Biochemist: The target is ATPase AAA from Halococcus thailandensis: MLRTGRFSEKIEVPPPAADTRIALFDAHLSAPVDGIDPEAIGARTDGFVASDMANVAERSARKAMQRAKSETGSGEVTQQDVMEAVSEVDSGQ

The starting antibody Fv is: VH: EVQLVQSGAEVKKPGESLNISCKASGYTFPYYWIAWVRQLPGKGLEWMGIINPILEITRYSPSFQGQVTISADKSISTAYLQWRSLKASDSAVYYCARAKNPNSAFDLWGRGTLVTVSS VL: QSVLTQPPSVSGAPGQRVTISCAGSSSNIGDGNSVYWYQQLPGTAPKLLIYGNNIRPSGVPDRFSGSKSGTSASLAITGLQAEDEADYYCQSSDSSVPGSAVFGTGTKVTVL

Predicted structure:
Amino acid sequence: MLRTGRFSEKIEVPPPAADTRIALFDAHLSAPVDGIDPEAIGARTDGFVASDMANVAERSARKAMQRAKSETGSGEVTQQDVMEAVSEVDSGQ
Amino acid sequence: EVQLVQSGAEVKKPGESLNISCKASGYTFPYYWIAWVRQLPGKGLEWMGIINPILEITRYSPSFQGQVTISADKSISTAYLQWRSLKASDSAVYYCARAKNPNSAFDLWGRGTLVTVSS
Amino acid sequence: QSVLTQPPSVSGAPGQRVTISCAGSSSNIGDGNSVYWYQQLPGTAPKLLIYGNNIRPSGVPDRFSGSKSGTSASLAITGLQAEDEADYYCQSSDSSVPGSAVFGTGTKVTVL
């Protein structure tokens, strides 16, 4: 997003499409998933770049790990973990 | 209905090339990763590697790095396993299997492709 | 390349309980990675039996159960039936090889 679209001799690289954003999320996620809806991920991440999707994956895995450490979950990433992570990245937190 | 359909059995000689396929149907192919798993006669399951069909990112087991090529063509929902030069020790059943990501379970398997390599 | 160690075989009479151990290491099961179990009936492809350490997919009877502790996991089959005669494999990831799958050595269950 910070890459300049200021044109003289350059062409701005567009953000990845929804299917690519879903694949980038999966590629950076170091944890298993349970009940993930990939279409919902794509729908909520319009305009996210690759580093945003990596950040979403990292935050999602951290939430699942926190539940595993507190014995309230098995360490699998849920749809709620992902949607919370998306909201955090979207808001700049 | 939801299935992975693998290409048929192969009888080959050492030094020959081979490309076997795994065609998906009944689900959204690009949302899943496809792995290849070898089973030598009378032996257990060995993970060979996994591919994301959209990014075309492939991760190989160290034991198979450089020995095979894993690829995919998302336009026809198909993954491939390829050898440049077969060895007799490659005689095995080869399975494809899908996963939601590399850390998740293999929840769907093909029926396997028997490859026989003999002089 | 790491491997998860399973007994080569276990046996039981119909109706009995058998357990299959799956011994890993600090880089796989011991690093918090989930354990999956697969059933392979003779002459067929593997089938997912347990995921998330202890969750049964739809259609898997409740006589199959999984558990994980430390660097090891276990599959229990209660009320053993003739159709349970198969090979069973555990599987996890290994953190030393990102994105990897590590299968167990396999256990043949024999129904006496």

Structural biologist: All structures and effects of swaps here are inferred from computer predictions, not measured.

Biochemist: Numbering sequentially along the heavy (HC) and light (LC) chains, would HC N101→S, LC S34→P and LC Y36→R change binding?

Structural biologist: Yes, predicted binding strengthens, making this the incumbent, the design to beat. Where LC Y36 only grazes target P32, arginine forms a salt bridge with target D34 and a hydrogen bond to the target's V33 backbone. LC P34 rests against target D34 and E76. The pose shifts, and HC S101 gives up asparagine's bond to the target's A31 backbone.

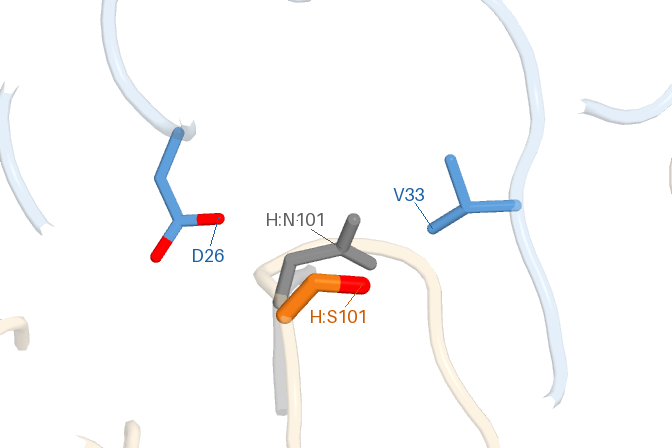
HC N101→S near target D26 and V33, with the old side chain overlaid in gray, the new in orange and target residues in blue. In every panel, a dashed line is a polar contact in that particular model; the description keeps to bonds found in a majority of the models.

Biochemist: How do HC P30→I, HC S101→N and LC P34→S alter the interaction?

Structural biologist: The modelled interaction is about as strong, so the incumbent stays. HC I30 still meets target D19, HC N101 regains its backbone bond, and LC S34 hydrogen-bonds to target E76. Since these reversions cost little, LC R36 probably explains the earlier gain.

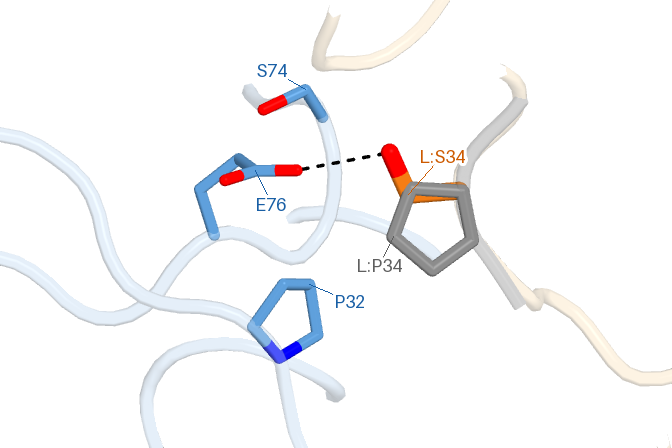
LC P34→S beside target P32, S74 and E76, with the old binder overlaid on the new pose.

Biochemist: Is a variant with HC Y31→V, LC P34→S and LC R36→K worth pursuing?

Structural biologist: No, it is predicted to bind far worse, with no reliable placement. Valine may be too small to replace a tyrosine spanning target A18, D19, I22, P38 and E39. Lysine keeps arginine's charge but lacks its branched hydrogen-bonding group, which could also matter.

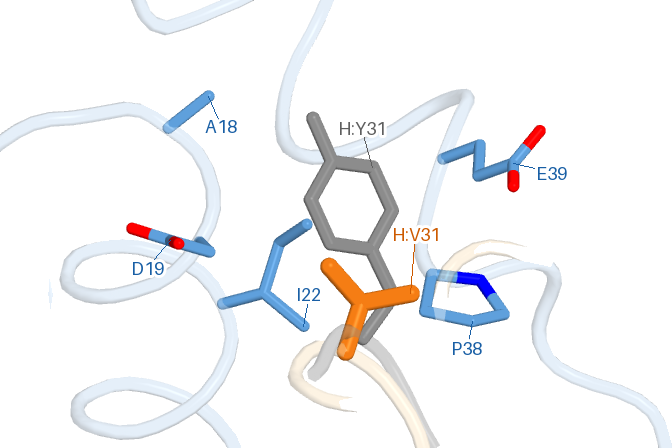
HC Y31→V among target A18, D19, I22, P38 and E39.

Biochemist: With HC A99→G, HC N103→G and LC P34→D, would binding suffer?

Structural biologist: Yes, severely, in the prediction. Aspartate replaces proline with a negative charge beside target D34 and E76, suggesting repulsion. The glycines make no lasting contact and may loosen their loop, while HC Y32 loses its hydrogen bond to target E39.

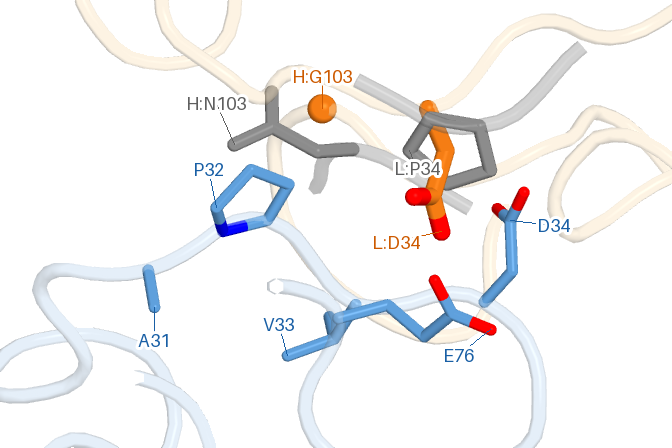
LC P34→D and HC N103→G near target V33, D34 and E76.

Biochemist: How do HC Y32→T and LC P34→V affect the bound state?

Structural biologist: It is greatly destabilised in the model, leaving the new contacts uncertain. The incumbent's HC Y32 lies against target P38 and bonds to target E39. Threonine probably cannot reach that far, though valine may share the blame.

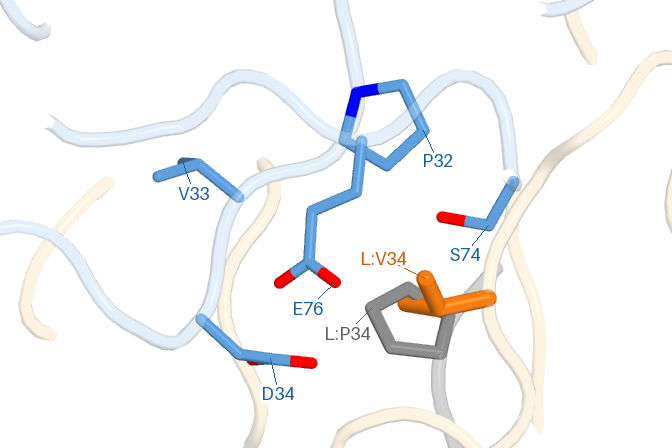
LC P34→V near target P32, D34 and E76.

Biochemist: Would HC N52→Y, LC G32→Y and LC G52→A bind better or worse than the incumbent?

Structural biologist: Far worse, by prediction, and no convincing pose emerges. In the incumbent, LC G52 bonds through its backbone to target D34, LC G32 skims the target loop around S74, and HC N52 brushes target A23. Every swap adds bulk, so crowding is plausible.

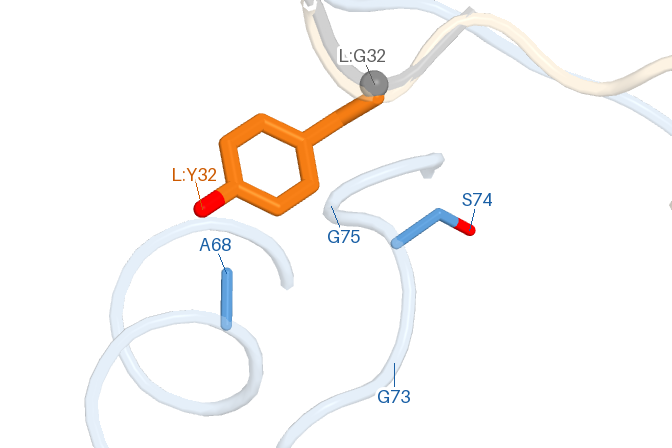
LC G32→Y overlaid on the earlier pose, beside target A68, G73, S74 and G75.

Biochemist: Would HC Y32→I, LC P34→M and LC N53→G make the antibody bind any differently?

Structural biologist: Yes, it is expected to bind much more weakly. The swaps remove the ring against target P38, the proline against target D34 and an amide bonded to target E76. Without a trustworthy pose, the cause stays unresolved.

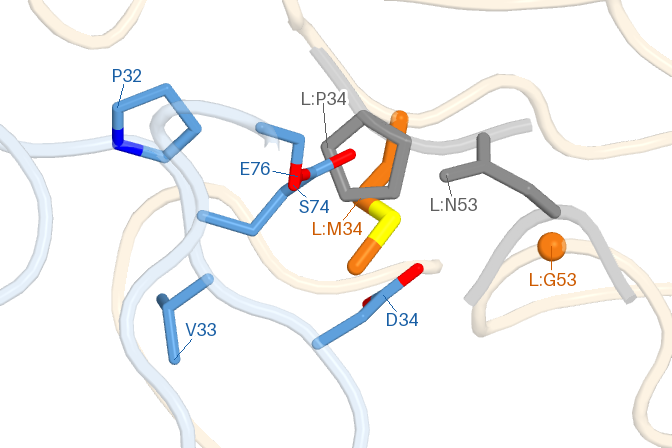
LC P34→M and LC N53→G near target D34, S74 and E76.

Biochemist: What do HC L55→Q, HC K100→Y and HC S104→T do to the interaction?

Structural biologist: The predicted interaction is sharply diminished, and its geometry is unclear. The incumbent's leucine touches target A23, its lysine meets target P38, and its serine sits near target V33 and D34. Polar glutamine may suit alanine poorly, or the larger replacements may not fit.

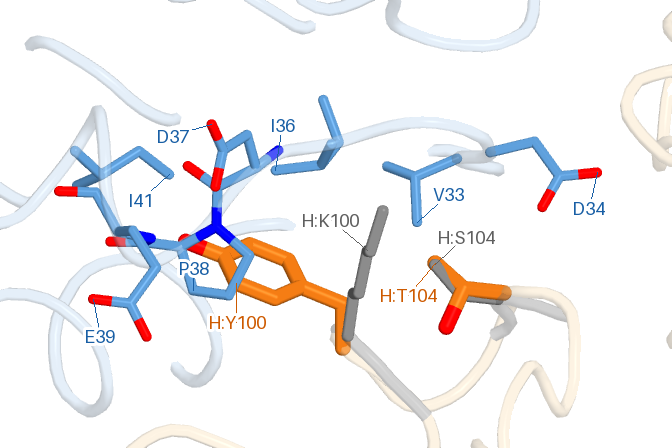
HC K100→Y and HC S104→T overlaid on the earlier pose, near target V33, D34 and P38.

Biochemist: Is HC P30→T with HC N52→Q worth pursuing?

Structural biologist: Yes, computed binding improves, and this becomes the incumbent. Threonine keeps proline's packing against target D19 and adds a hydrogen bond to it. Glutamine, a carbon longer than asparagine, settles against target A23. Either or both could be responsible.

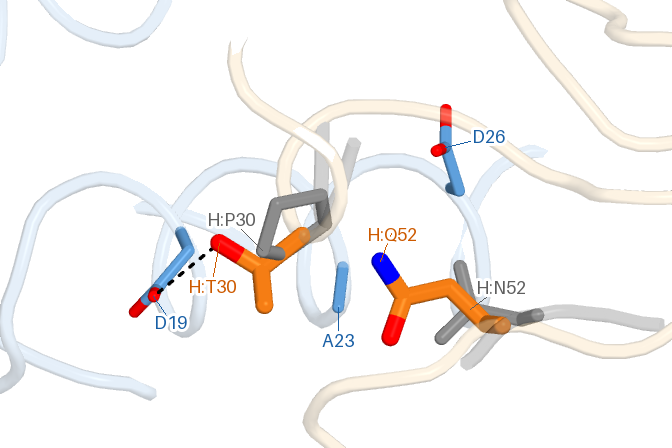
HC P30→T and HC N52→Q beside target D19, A23 and D26.

Biochemist: Would binding suffer with HC L55→F and HC I57→L?

Structural biologist: No, it is predicted to hold steady, and neither swap is kept. Phenylalanine trades target L24 for T20 while retaining A23. HC L57 loses isoleucine's faint contacts, and HC Q52 comes away from target A23. Packing seems merely redistributed.

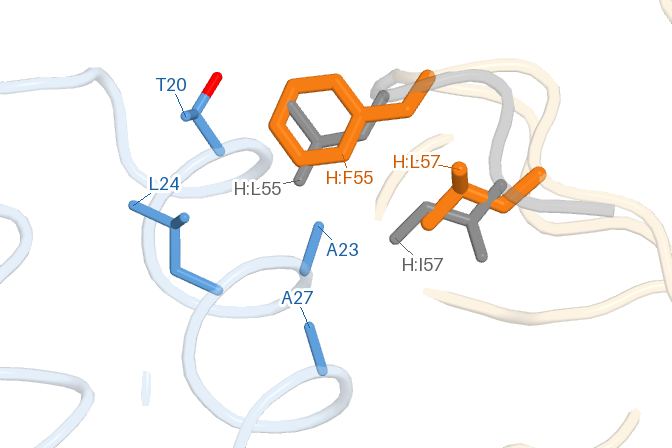
HC L55→F and HC I57→L near target T20, A23, L24 and A27.

Biochemist: What is the impact of LC N33→I, LC P34→R and LC R36→F on the bound state?

Structural biologist: The modelled complex is destabilised. LC R34 gains a salt bridge to target E76, which LC I33 only grazes, but LC F36 loses arginine's links to target V33 and D34. The new charge pair apparently cannot compensate.

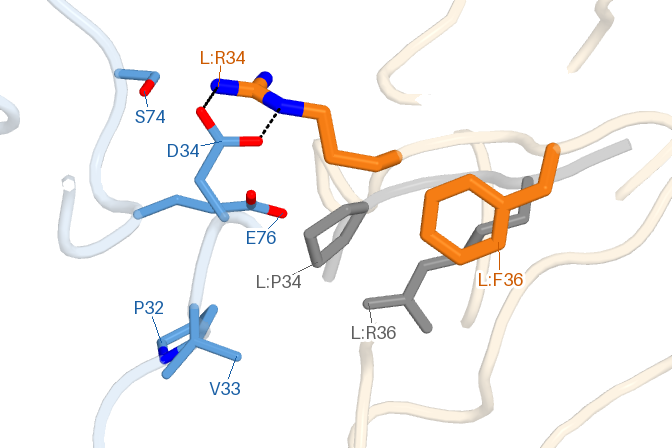
LC P34→R and LC R36→F beside target V33, D34 and E76.

Biochemist: Would HC Y31→N with HC Y32→L bind better or worse?

Structural biologist: Much worse, the prediction says. The tyrosines cover target P38 and E39, whereas asparagine hardly reaches the target and leucine holds no contact. The pose shifts and HC T30 loses target D19, suggesting that the rings anchor this loop.

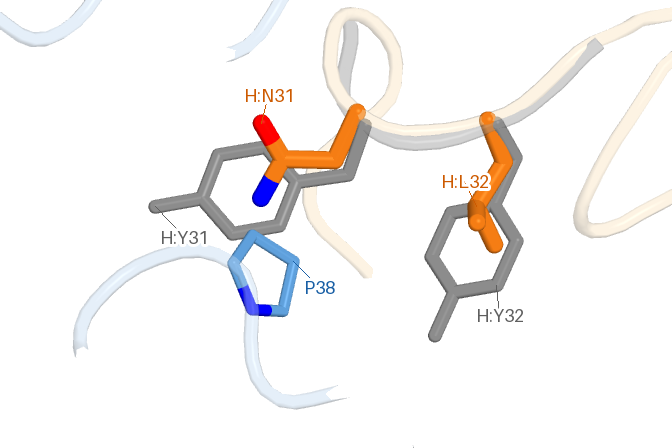
HC Y31→N and HC Y32→L near target P38, with the old binder overlaid on the new pose.

Biochemist: Would HC I57→T and HC S101→R change binding?

Structural biologist: No, predicted binding is essentially the same, so the incumbent stands. HC T57 makes no stable contact. Unlike serine, arginine forms a salt bridge with target D26 and bonds to the target backbone at L29 and A31. However, HC W33 loses its packing against target D26, and LC R36 its bond to target V33, perhaps cancelling the gain.

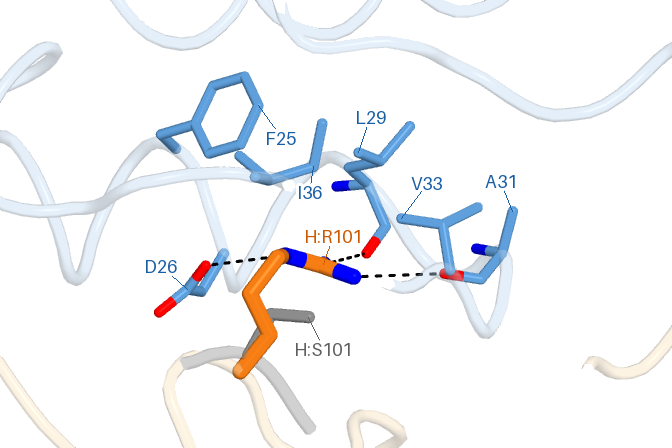
HC S101→R among target D26, L29, A31 and I36.

Biochemist: How do HC I54→L, HC R59→T and HC S101→T alter the interaction?

Structural biologist: They leave its computed strength about level and are not carried forward. Leucine keeps target D19 and adds T20, while the threonines replace residues that scarcely touch the target. HC Q52 and HC L55 slip off target A23, possibly offsetting the added packing.

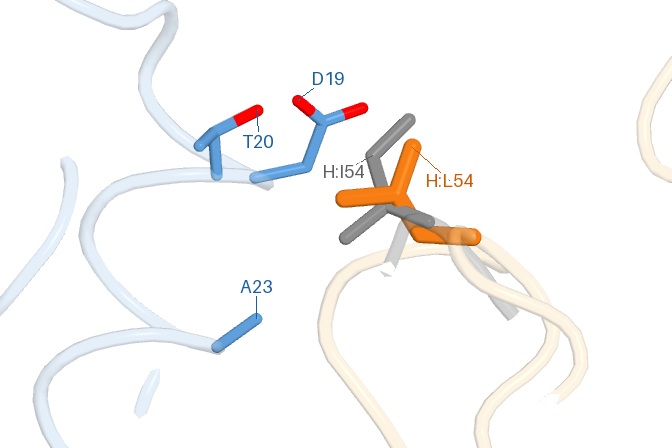
HC I54→L beside target D19, T20 and A23.

Biochemist: Is the variant with HC A105→F, LC P34→Q and LC R36→M worth pursuing?

Structural biologist: No, expected binding is far poorer. Phenylalanine reaches target G35 and glutamine bonds to target D34. Yet that aspartate loses its salt bridge, its backbone bonds from HC A105 and LC G52, and its packing with LC Y51. Dismantling this network probably outweighs the additions.

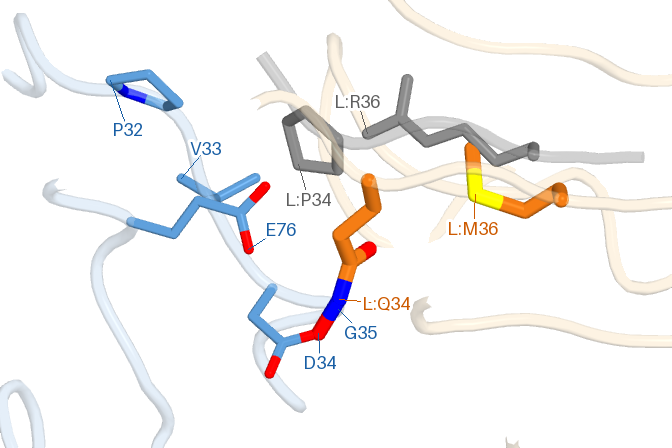
LC P34→Q and LC R36→M near target V33, D34, G35 and E76.

Biochemist: With HC A99→L, HC N103→P and LC N33→Y, would binding suffer?

Structural biologist: No, predicted binding improves, giving a new incumbent. Where the asparagines only brush the target, HC P103 nestles against target V33 and LC Y33 against target P32, matching rings to nonpolar side chains. HC S101 gains a hydrogen bond to target D26, although HC Y32 loses its bond to target E39. HC L99 has no steady contact, so any contribution is presumably indirect.

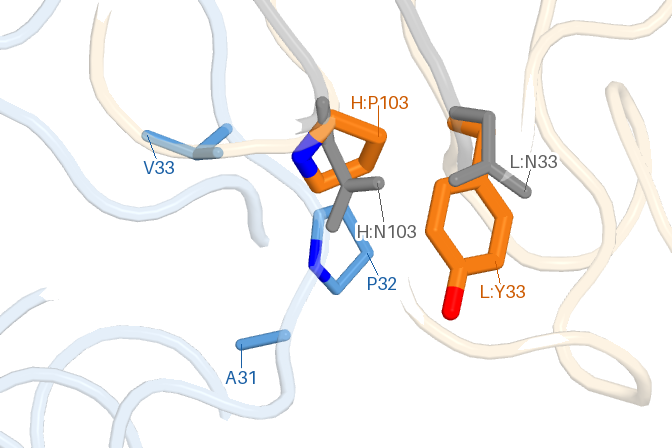
LC N33→Y and HC N103→P beside target A31, P32 and V33.

Biochemist: Which design comes out best?

Structural biologist: That one, predicted to bind far better than the start. It carries HC P30→T, N52→Q, A99→L, N101→S and N103→P, with LC N33→Y, S34→P and Y36→R: VH: EVQLVQSGAEVKKPGESLNISCKASGYTFTYYWIAWVRQLPGKGLEWMGIIQPILEITRYSPSFQGQVTISADKSISTAYLQWRSLKASDSAVYYCARLKSPPSAFDLWGRGTLVTVSS VL: QSVLTQPPSVSGAPGQRVTISCAGSSSNIGDGYPVRWYQQLPGTAPKLLIYGNNIRPSGVPDRFSGSKSGTSASLAITGLQAEDEADYYCQSSDSSVPGSAVFGTGTKVTVL

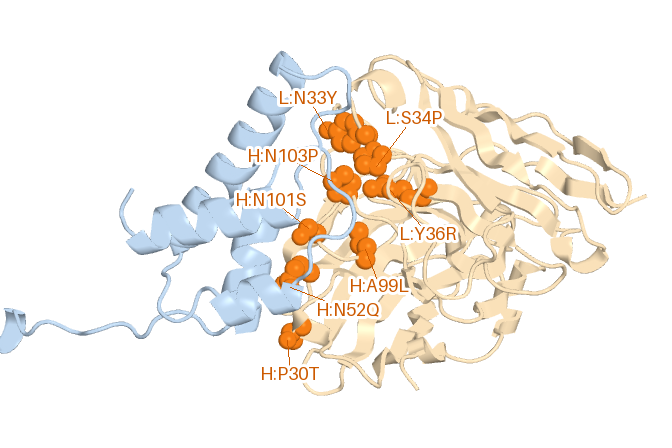
The final complex, with the target pale blue, the binder pale orange and side chains changed from the start as orange spheres.

Biochemist: What does this target want from a binder?

Structural biologist: The predictions favor surrounding target D34 with arginine at LC 36 and backbone hydrogen bonds from small HC A105 and LC G52. They also favor tyrosines at HC 31 and 32 over target P38, where packing appears to matter more than the bond to target E39.

Further gains come with a hydrogen-bond donor at HC 30 for target D19, glutamine at HC 52 for target A23, and rings at LC 33 and HC 103 for target P32 and V33. These swaps arrive in groups, so individual credit is uncertain.

The predictions argue against shrinking the HC 31 and 32 tyrosines, replacing LC R36 or putting negative charge at LC 34, and more tentatively against enlarging LC G32 and LC G52. Even a new salt bridge brings no predicted benefit in variants that give up existing contacts.